# Shaping a nanobody against ribosomal protein uL23

Target, large ribosomal subunit protein uL23: MDAKINYPVISEKAVNMIETQNKITFIVTKDATKPEVKKAVEDRYKVKVEKVNMLRDMNGRKKAIVKLTKEFKASELASKIGMI

Starting nanobody: QVQLVESGGGLVQAGDSLRLSCAASGRTFSNARNGWFRQALGKEREFVAVIMGILGDTYYTDSVKGRFTISRDNAKNTVYLQMNSLKPEDTAVYYCARAEVSRYSSSSGLFDFEYWGQGTQVTVSS

Folding the sequences together gives this model.
């Protein structure tokens, strides 16, 4: 099954949000919706997502800022997938 | 300190497969990010695929999902890109790249890599 998630964002700003806000940022497909991103992240990483915020960067790529529920530390997930 | 050498490029026809290899030598990173980029004539270098983390998690640009597979062999310090169902738009010089996990983009770029190979040409004729 093709996931809506393209790749994680590993900028200083995005990495700072992992530790300070329990959020991981991904570039997603242009047609991705918030519920689809939530499901894709939960299924792929076996976590629970509290909310998803969507925006576009200055190159027109769609970003999803994914906040995990308190039971899941974004820093632990990010370390496992090599973001940090 | 780290040297990357790509191989496996060539001229193929649409629909064919190729496997690129990236052999690394020098300093070894226990938790490095390894990626492939490509640059077509007259275009900017673009992200193709990355393998990263202890789990070997993989990510791909949209245009290659389902056709390309990045993998690694840690014992041989080598990263591979299996390219199936090649299309003329896949024609480019392919570069492998490596970064330590602590490396962050200082700009808003997607990935910031420290070490680059010289590139290998892939040409897909229709």
């Amino acid at each position: 099954m093709d996931a809506k998630i393209n790749y994680p964002v590993i900028s200083e700003k995005a990495v700072n949000m992992i530790e300070t806000q329990n959020k991981i940022t991904f570039i997603v497909t242009k047609d991705a919706t918030k519920p689809e991103v939530k499901k894709a992240v939960e299924d792929r990483y076996k976590v629970k997502v509290e909310k998803v915020n969507m925006l576009r960067d200055m190159n027109g790529r769609k970003k999803a800022i994914v906040k995990l529920t308190k039971e899941f530390k974004a820093s632990e997930l990010a370390s496992k997938i090599g973001m940090i | 300190q780290v040297q990357l050498v790509e191989s496996g490029g060539g001229l193929v026809q649409a629909g064919d497969s190729l496997r690129l290899s990236c052999a690394a030598s020098g300093r070894t990173f226990s938790n490095a990010r390894n990626g492939w980029f490509r640059q077509a004539l007259g275009k900017e270098r673009e992200f193709v695929a990355v393998i990263m983390g202890i789990l070997g998690d993989t990510y791909y640009t949209d245009s290659v999902k389902g056709r390309f597979t990045i993998s690694r062999d840690n014992a041989k310090n080598t990263v591979y890109l299996q390219m199936n169902s090649l299309k003329p738009e896949d024609t480019a010089v392919y570069y492998c790249a490596r970064a330590e996990v602590s490396r962050y983009s200082s700009s808003s770029g997607l990935f910031d890599f420290e070490y680059w190979g010289q590139g290998t040409q892939v040409t897909v004729s229709s």

The site joins the target's N6–P8 strand and I10 loop, its helical residues R44, Y45 and I81, and its G82–I84 tail. The nanobody meets it mainly through CDR2 and CDR3. Numbering is sequential along each chain, with no antibody scheme applied.

All structures and binding effects here are computed, not measured. Substitutions are always in the binder, and each variant is compared with the parent sequence, the best design up to that point.

## 1. D57Q

Q: Is there any binding benefit from D57Q?

A: None; it is a predicted liability. In CDR2, D57 forms a salt bridge with target R44, hydrogen-bonds to Y45 and touches I81. The variant cannot be placed reliably, perhaps because glutamine is both neutral and longer. The parent stays.

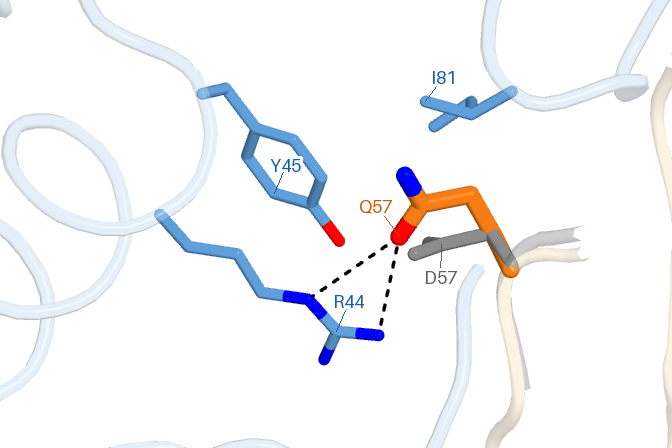
D57Q beside target R44, Y45 and I81, with the old side chain gray, the new one orange and target residues blue. Throughout, dashed lines are the polar contacts of just the one model drawn; some don't hold up in repeat predictions, and the text doesn't count them.

## 2. L55I, S105T, F111L

Q: Does this variant show enhanced affinity over the parent sequence?

A: No, predicted affinity is comparable. In CDR2, I55 rests on target K80 and I81, where leucine only grazed K80. In CDR3, T105 keeps the backbone hydrogen bond to target I10, while L111 holds I10 but gives up Y7. Gains and losses may cancel, and none of the three is kept.

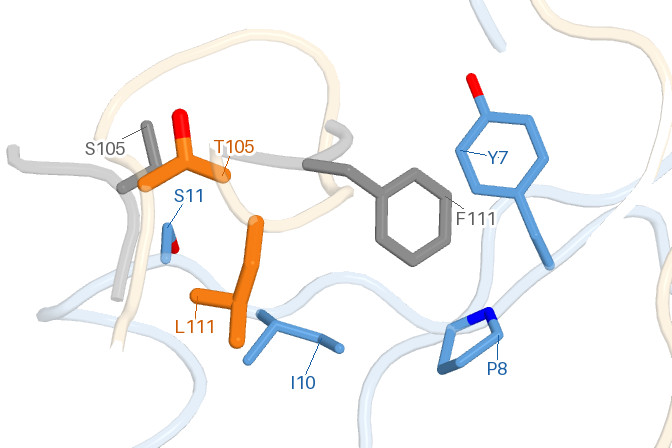
S105T and F111L near target Y7, P8, I10 and S11.

## 3. M52W, T58S, Y104L

Q: Should M52W, T58S and Y104L go into affinity maturation?

A: Yes; together they boost predicted binding. The pose shifts, and CDR2 position 52 trades target I10, G82 and M83 for Y7, P8 and I81, a hydrophobic surface suited to a broad ring. S58 loses the backbone hydrogen bond to target R44, and CDR3 L104 leaves target E12 and V15.

Meanwhile, binder N31 and I54 gain hydrogen bonds to the backbone of target S79 and K80, respectively. This comparison cannot apportion credit, and all three substitutions enter the parent.

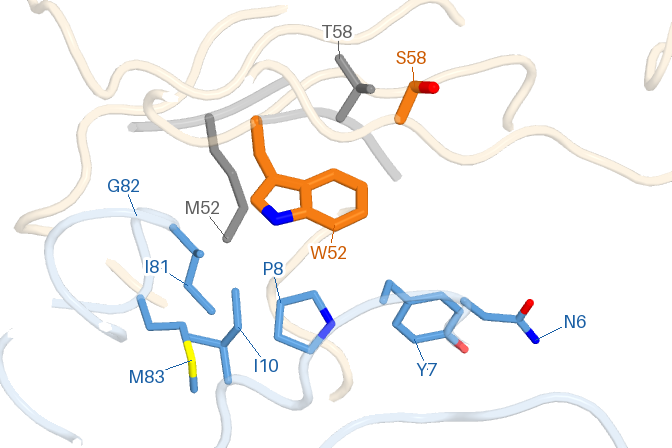
M52W and T58S among target N6, Y7, P8, I10 and I81–M83.

## 4. G53F

Q: Does G53F bring any binding benefit?

A: None; it is a large predicted liability. CDR2 G53 skims target K80, I81 and G82, and phenylalanine leaves no dependable pose. The loop may lack room for a ring here.

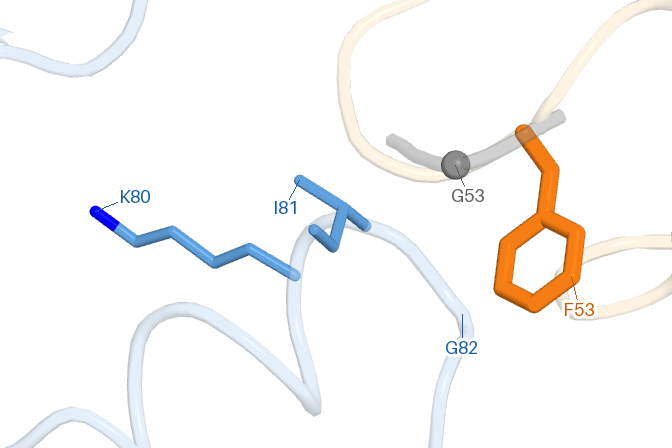
G53F laid onto the parent's pose beside target K80, I81 and G82.

## 5. W52D, L55W, S107L

Q: Is affinity enhanced in this variant?

A: No, predicted affinity is greatly diminished. W52D puts a charge where a ring met target Y7, P8 and I81. L55W enlarges a residue lying against target R44 and Y45, and S107L alters a CDR3 serine that brushes target S11. No convincing complex emerges, and the blame cannot be divided.

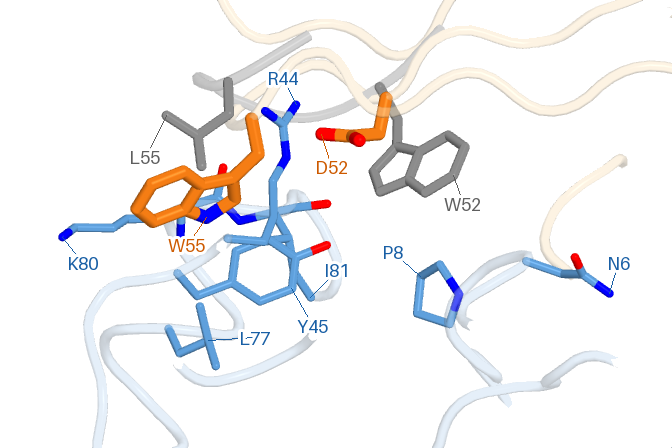
L55W and W52D laid onto the parent's pose near target P8, R44, Y45 and I81.

## 6. G53L

Q: Should G53L be carried forward?

A: No; it badly undermines predicted binding. Like phenylalanine, leucine gives no trustworthy pose. Glycine probably permits a close approach to target K80–G82, or a backbone shape that larger residues resist.

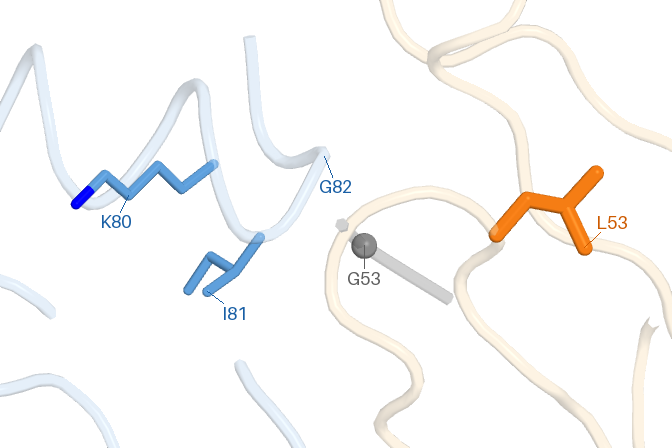
G53L laid onto the parent's pose next to target K80, I81 and G82.

## 7. W52V

Q: Any binding benefit from W52V?

A: None; the predicted cost is large, and the pose becomes uncertain. Valine is hydrophobic, but likely too short to span target Y7, P8 and I81 as tryptophan does.

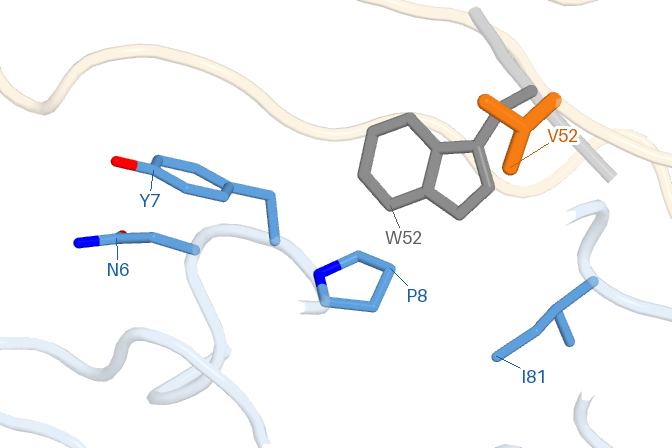
W52V facing target N6, Y7, P8 and I81.

## 8. S108F

Q: Does the S108F variant show enhanced affinity?

A: No, it is computed to be comparable. Neither residue makes lasting target contact from this CDR3 position, so the ring apparently has nothing to grip. Contacts elsewhere rearrange without net benefit, and serine stays.

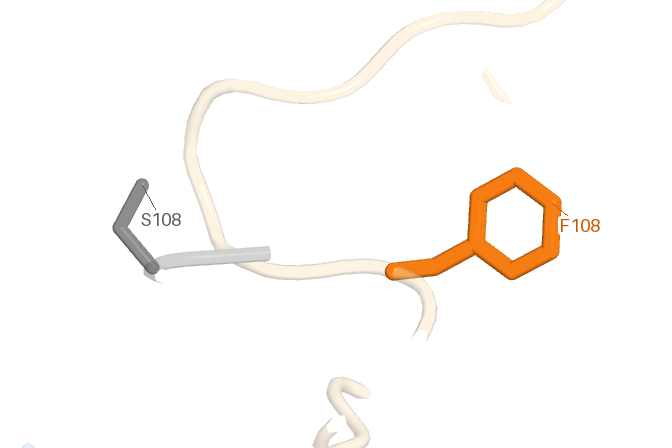
S108F, with the old binder laid onto the new pose and no target residue near enough to draw.

## 9. V101P

Q: Should V101P go into the maturation round?

A: Yes; it is predicted to boost binding. CDR3 V101 lies against target G82, whereas proline only brushes G82–I84. The gains come farther along the loop: binder L104 reaches target E12, and binder S105 regains its backbone hydrogen bond with target I10. Proline may steady CDR3 in a useful shape. It joins the parent.

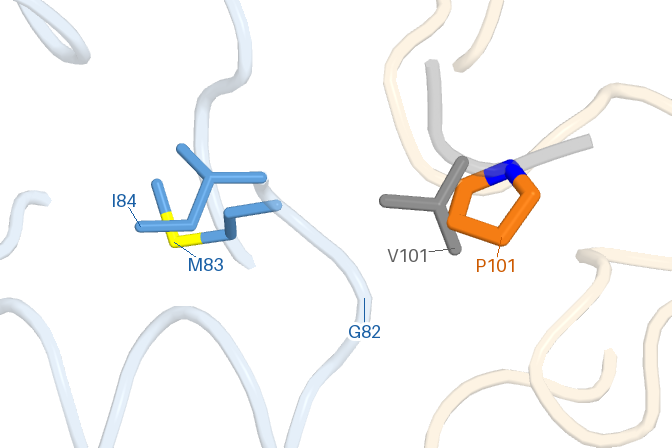
V101P beside target G82, M83 and I84.

## 10. W52M

Q: Is there any binding benefit from W52M?

A: None; it is a major predicted liability. Methionine keeps target P8 but exchanges M1, Y7 and I81 for G82 and M83. The pose shifts, and binder N31 and I54 lose their bonds to target S79 and K80, although some contacts of the starting design return. This single reversal suggests that tryptophan holds the newer arrangement together.

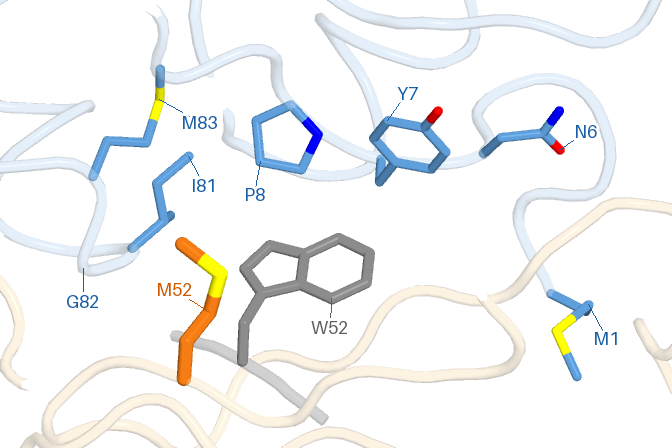
W52M among target M1, Y7, P8 and I81–M83.

## 11. R33L

Q: Does R33L enhance affinity over the parent sequence?

A: No, predicted affinity falls sharply. CDR1 R33 lies along target I10 and hydrogen-bonds to the backbone of G82. Leucine offers a nonpolar surface but no side-chain donor, which may explain why no reliable pose is found.

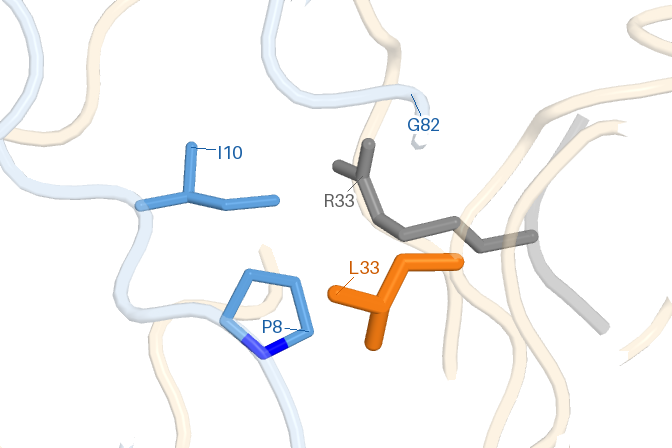
R33L near target P8, I10 and G82.

## 12. S108V

Q: Should S108V be taken up?

A: No; it undermines predicted binding. In this parent, the S108 backbone hydrogen-bonds to target R61, while valine merely grazes I10 and S11. The pose shifts, binder L104 leaves target E12 and V15, and binder S105 loses its bond to target I10. Size alone is an unlikely cause, since an earlier parent tolerated phenylalanine. Valine's branching near the backbone may disturb the loop.

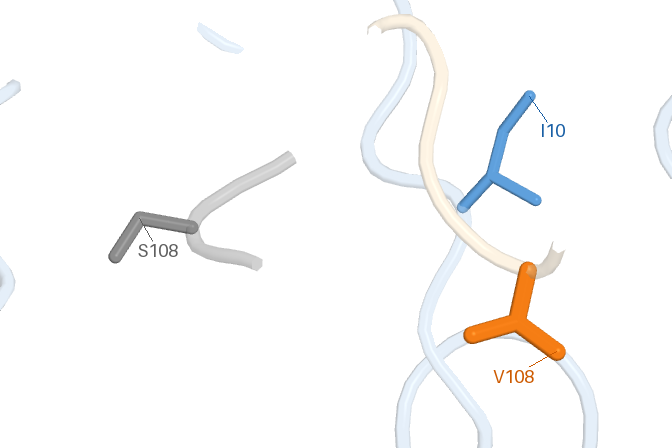
S108V near target I10, with the old binder laid onto the new pose.

## 13. R33D

Q: Any binding benefit from R33D?

A: None; it is a severe predicted liability, with no credible pose. Aspartate is short and negative, a poor partner for a backbone carbonyl. Together with leucine, it suggests that this position needs arginine's reach and hydrogen-bond donors.

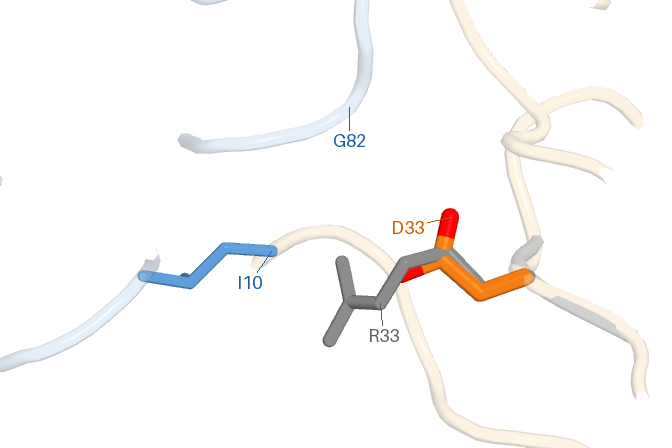
R33D laid onto the parent's pose beside target I10 and G82.

## 14. Y59E

Q: Does the Y59E variant show enhanced affinity?

A: No, modelled affinity is much diminished. CDR2 Y59 covers target N6 and Y7, and with glutamate the placement is unresolved. A flexible, charged chain is probably a poor substitute for a flat ring against this strand.

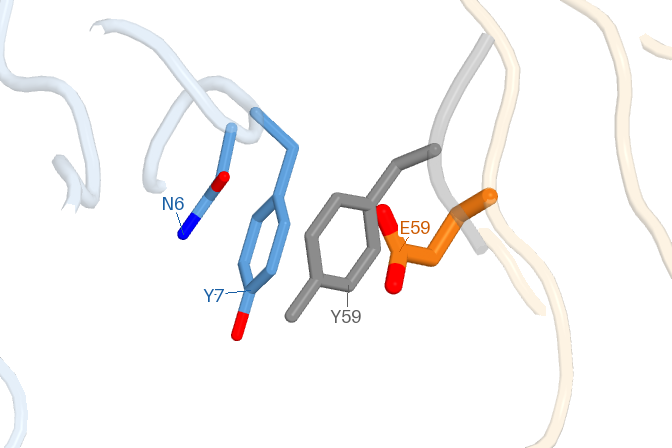
Y59E against target N6 and Y7.

## 15. I54Y

Q: Should I54Y go into affinity maturation?

A: Yes; it raises predicted binding. CDR2 I54 touches target K80 and pairs with its backbone. Tyrosine keeps both interactions and extends to target Y45 and I81. Bridging the two helices seems to outweigh the loss of binder L55's backbone hydrogen bond to target R44. Y54 enters the parent.

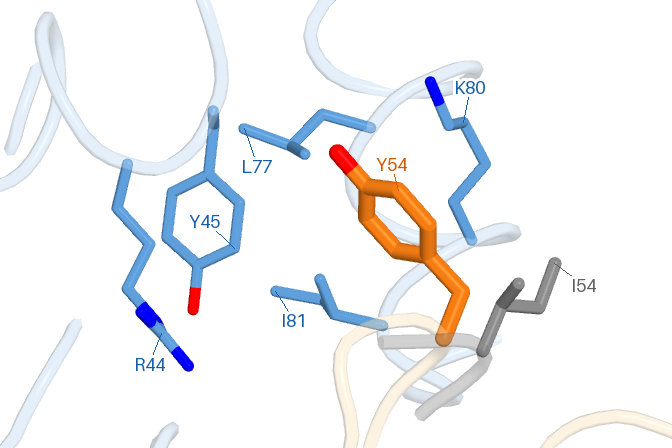
I54Y among target R44, Y45, L77, K80 and I81.

## 16. D57E, S105R, F111G

Q: Does this combination bring any binding benefit?

A: None; it is a large predicted liability. D57E lengthens the acid paired with target R44 and Y45, S105R adds bulk and charge where the backbone bonds to target I10, and F111G removes a ring from target Y7 and I10. No dependable pose results, and any of the three could be responsible.

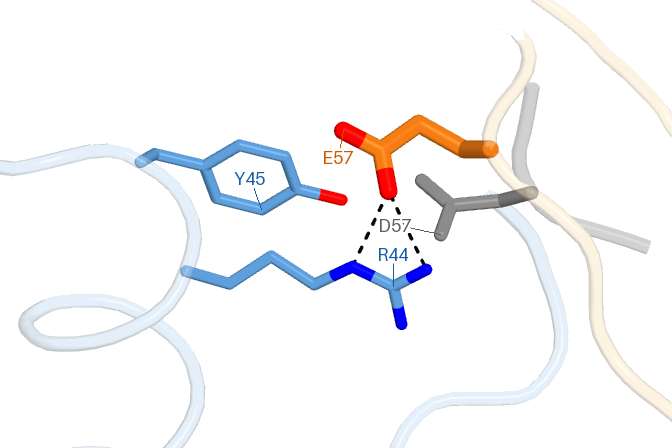
D57E beside target R44 and Y45.

## 17. S107L

Q: Is affinity enhanced by S107L?

A: No, it is predicted to be diminished. Serine only skims target R61, while leucine settles on V15. However, binder R33 loses target I10 and G82, and binder N31 loses its bond to target K80. The new CDR3 contact appears to come at the expense of CDR1, so serine stays.

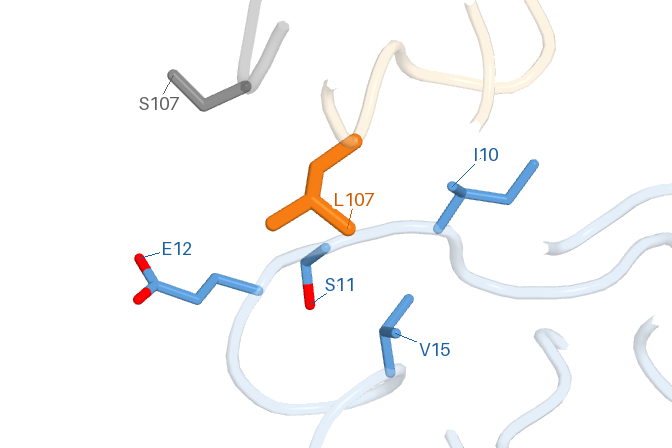
S107L near target I10, S11, E12 and V15, with the old binder laid onto the new pose.

## 18. W52M, E100D, R103S

Q: Should W52M, E100D and R103S be carried forward?

A: No; they strongly undermine predicted binding, and no pose is convincing. In CDR3, E100 had no stable target contact and R103 only grazed target I10. Losing the tryptophan from target Y7, P8 and I81 is the likeliest cause, given W52M's earlier effect alone, though the other two may contribute.

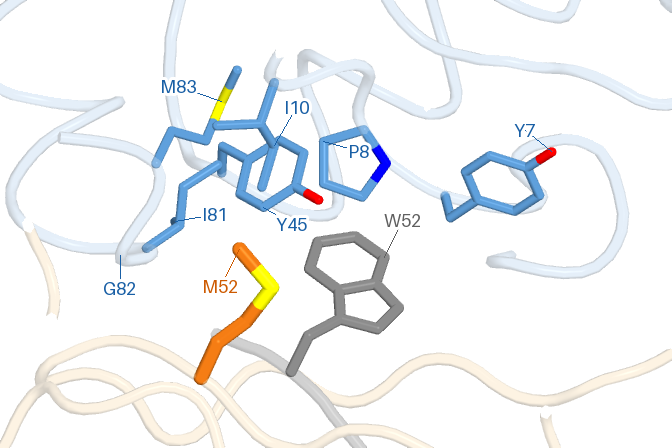
W52M near target Y7, P8, I10, Y45 and I81–M83.

## What this target wants from a binder

The best design carries M52W, I54Y, T58S, V101P and Y104L. It has a confidently modelled interface and is predicted to bind far better than the starting nanobody.

Final sequence: QVQLVESGGGLVQAGDSLRLSCAASGRTFSNARNGWFRQALGKEREFVAVIWGYLGDSYYTDSVKGRFTISRDNAKNTVYLQMNSLKPEDTAVYYCARAEPSRLSSSSGLFDFEYWGQGTQVTVSS

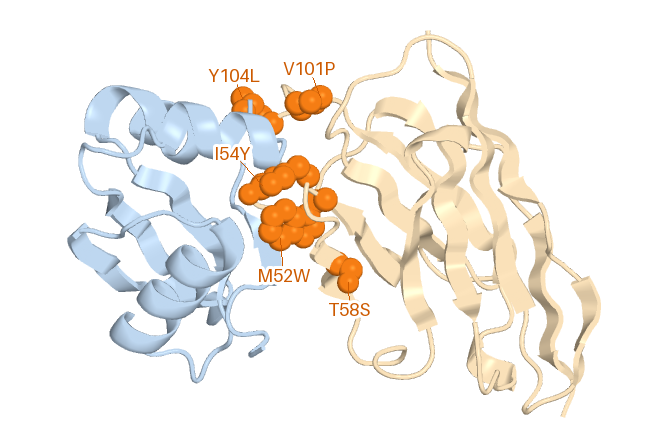
The final complex, with the target pale blue, the binder pale orange and side chains that differ from the start as orange spheres.

The predictions favor an aromatic CDR2: W52 on target Y7, P8 and I81, Y54 between target Y45 and K80–I81, and Y59 over target N6 and Y7. They favor polar anchors around these rings, namely the short acid D57 at target R44 and Y45, and the long donor R33 at the backbone of target G82.

In CDR3, they favor P101, with binder S105 pairing backbone to backbone with target I10. Binder L104, L110 and F111 supply hydrophobic cover from target Y7 to V15, though their individual contributions are untested.

The predictions argue against bulk at binder position 53, smaller residues at 52, a neutral amide at 57, an acid at 59, and leucine or aspartate at 33. They also discourage leucine at 107 and valine at 108, where a new hydrophobic side chain comes with the loss of established contacts elsewhere.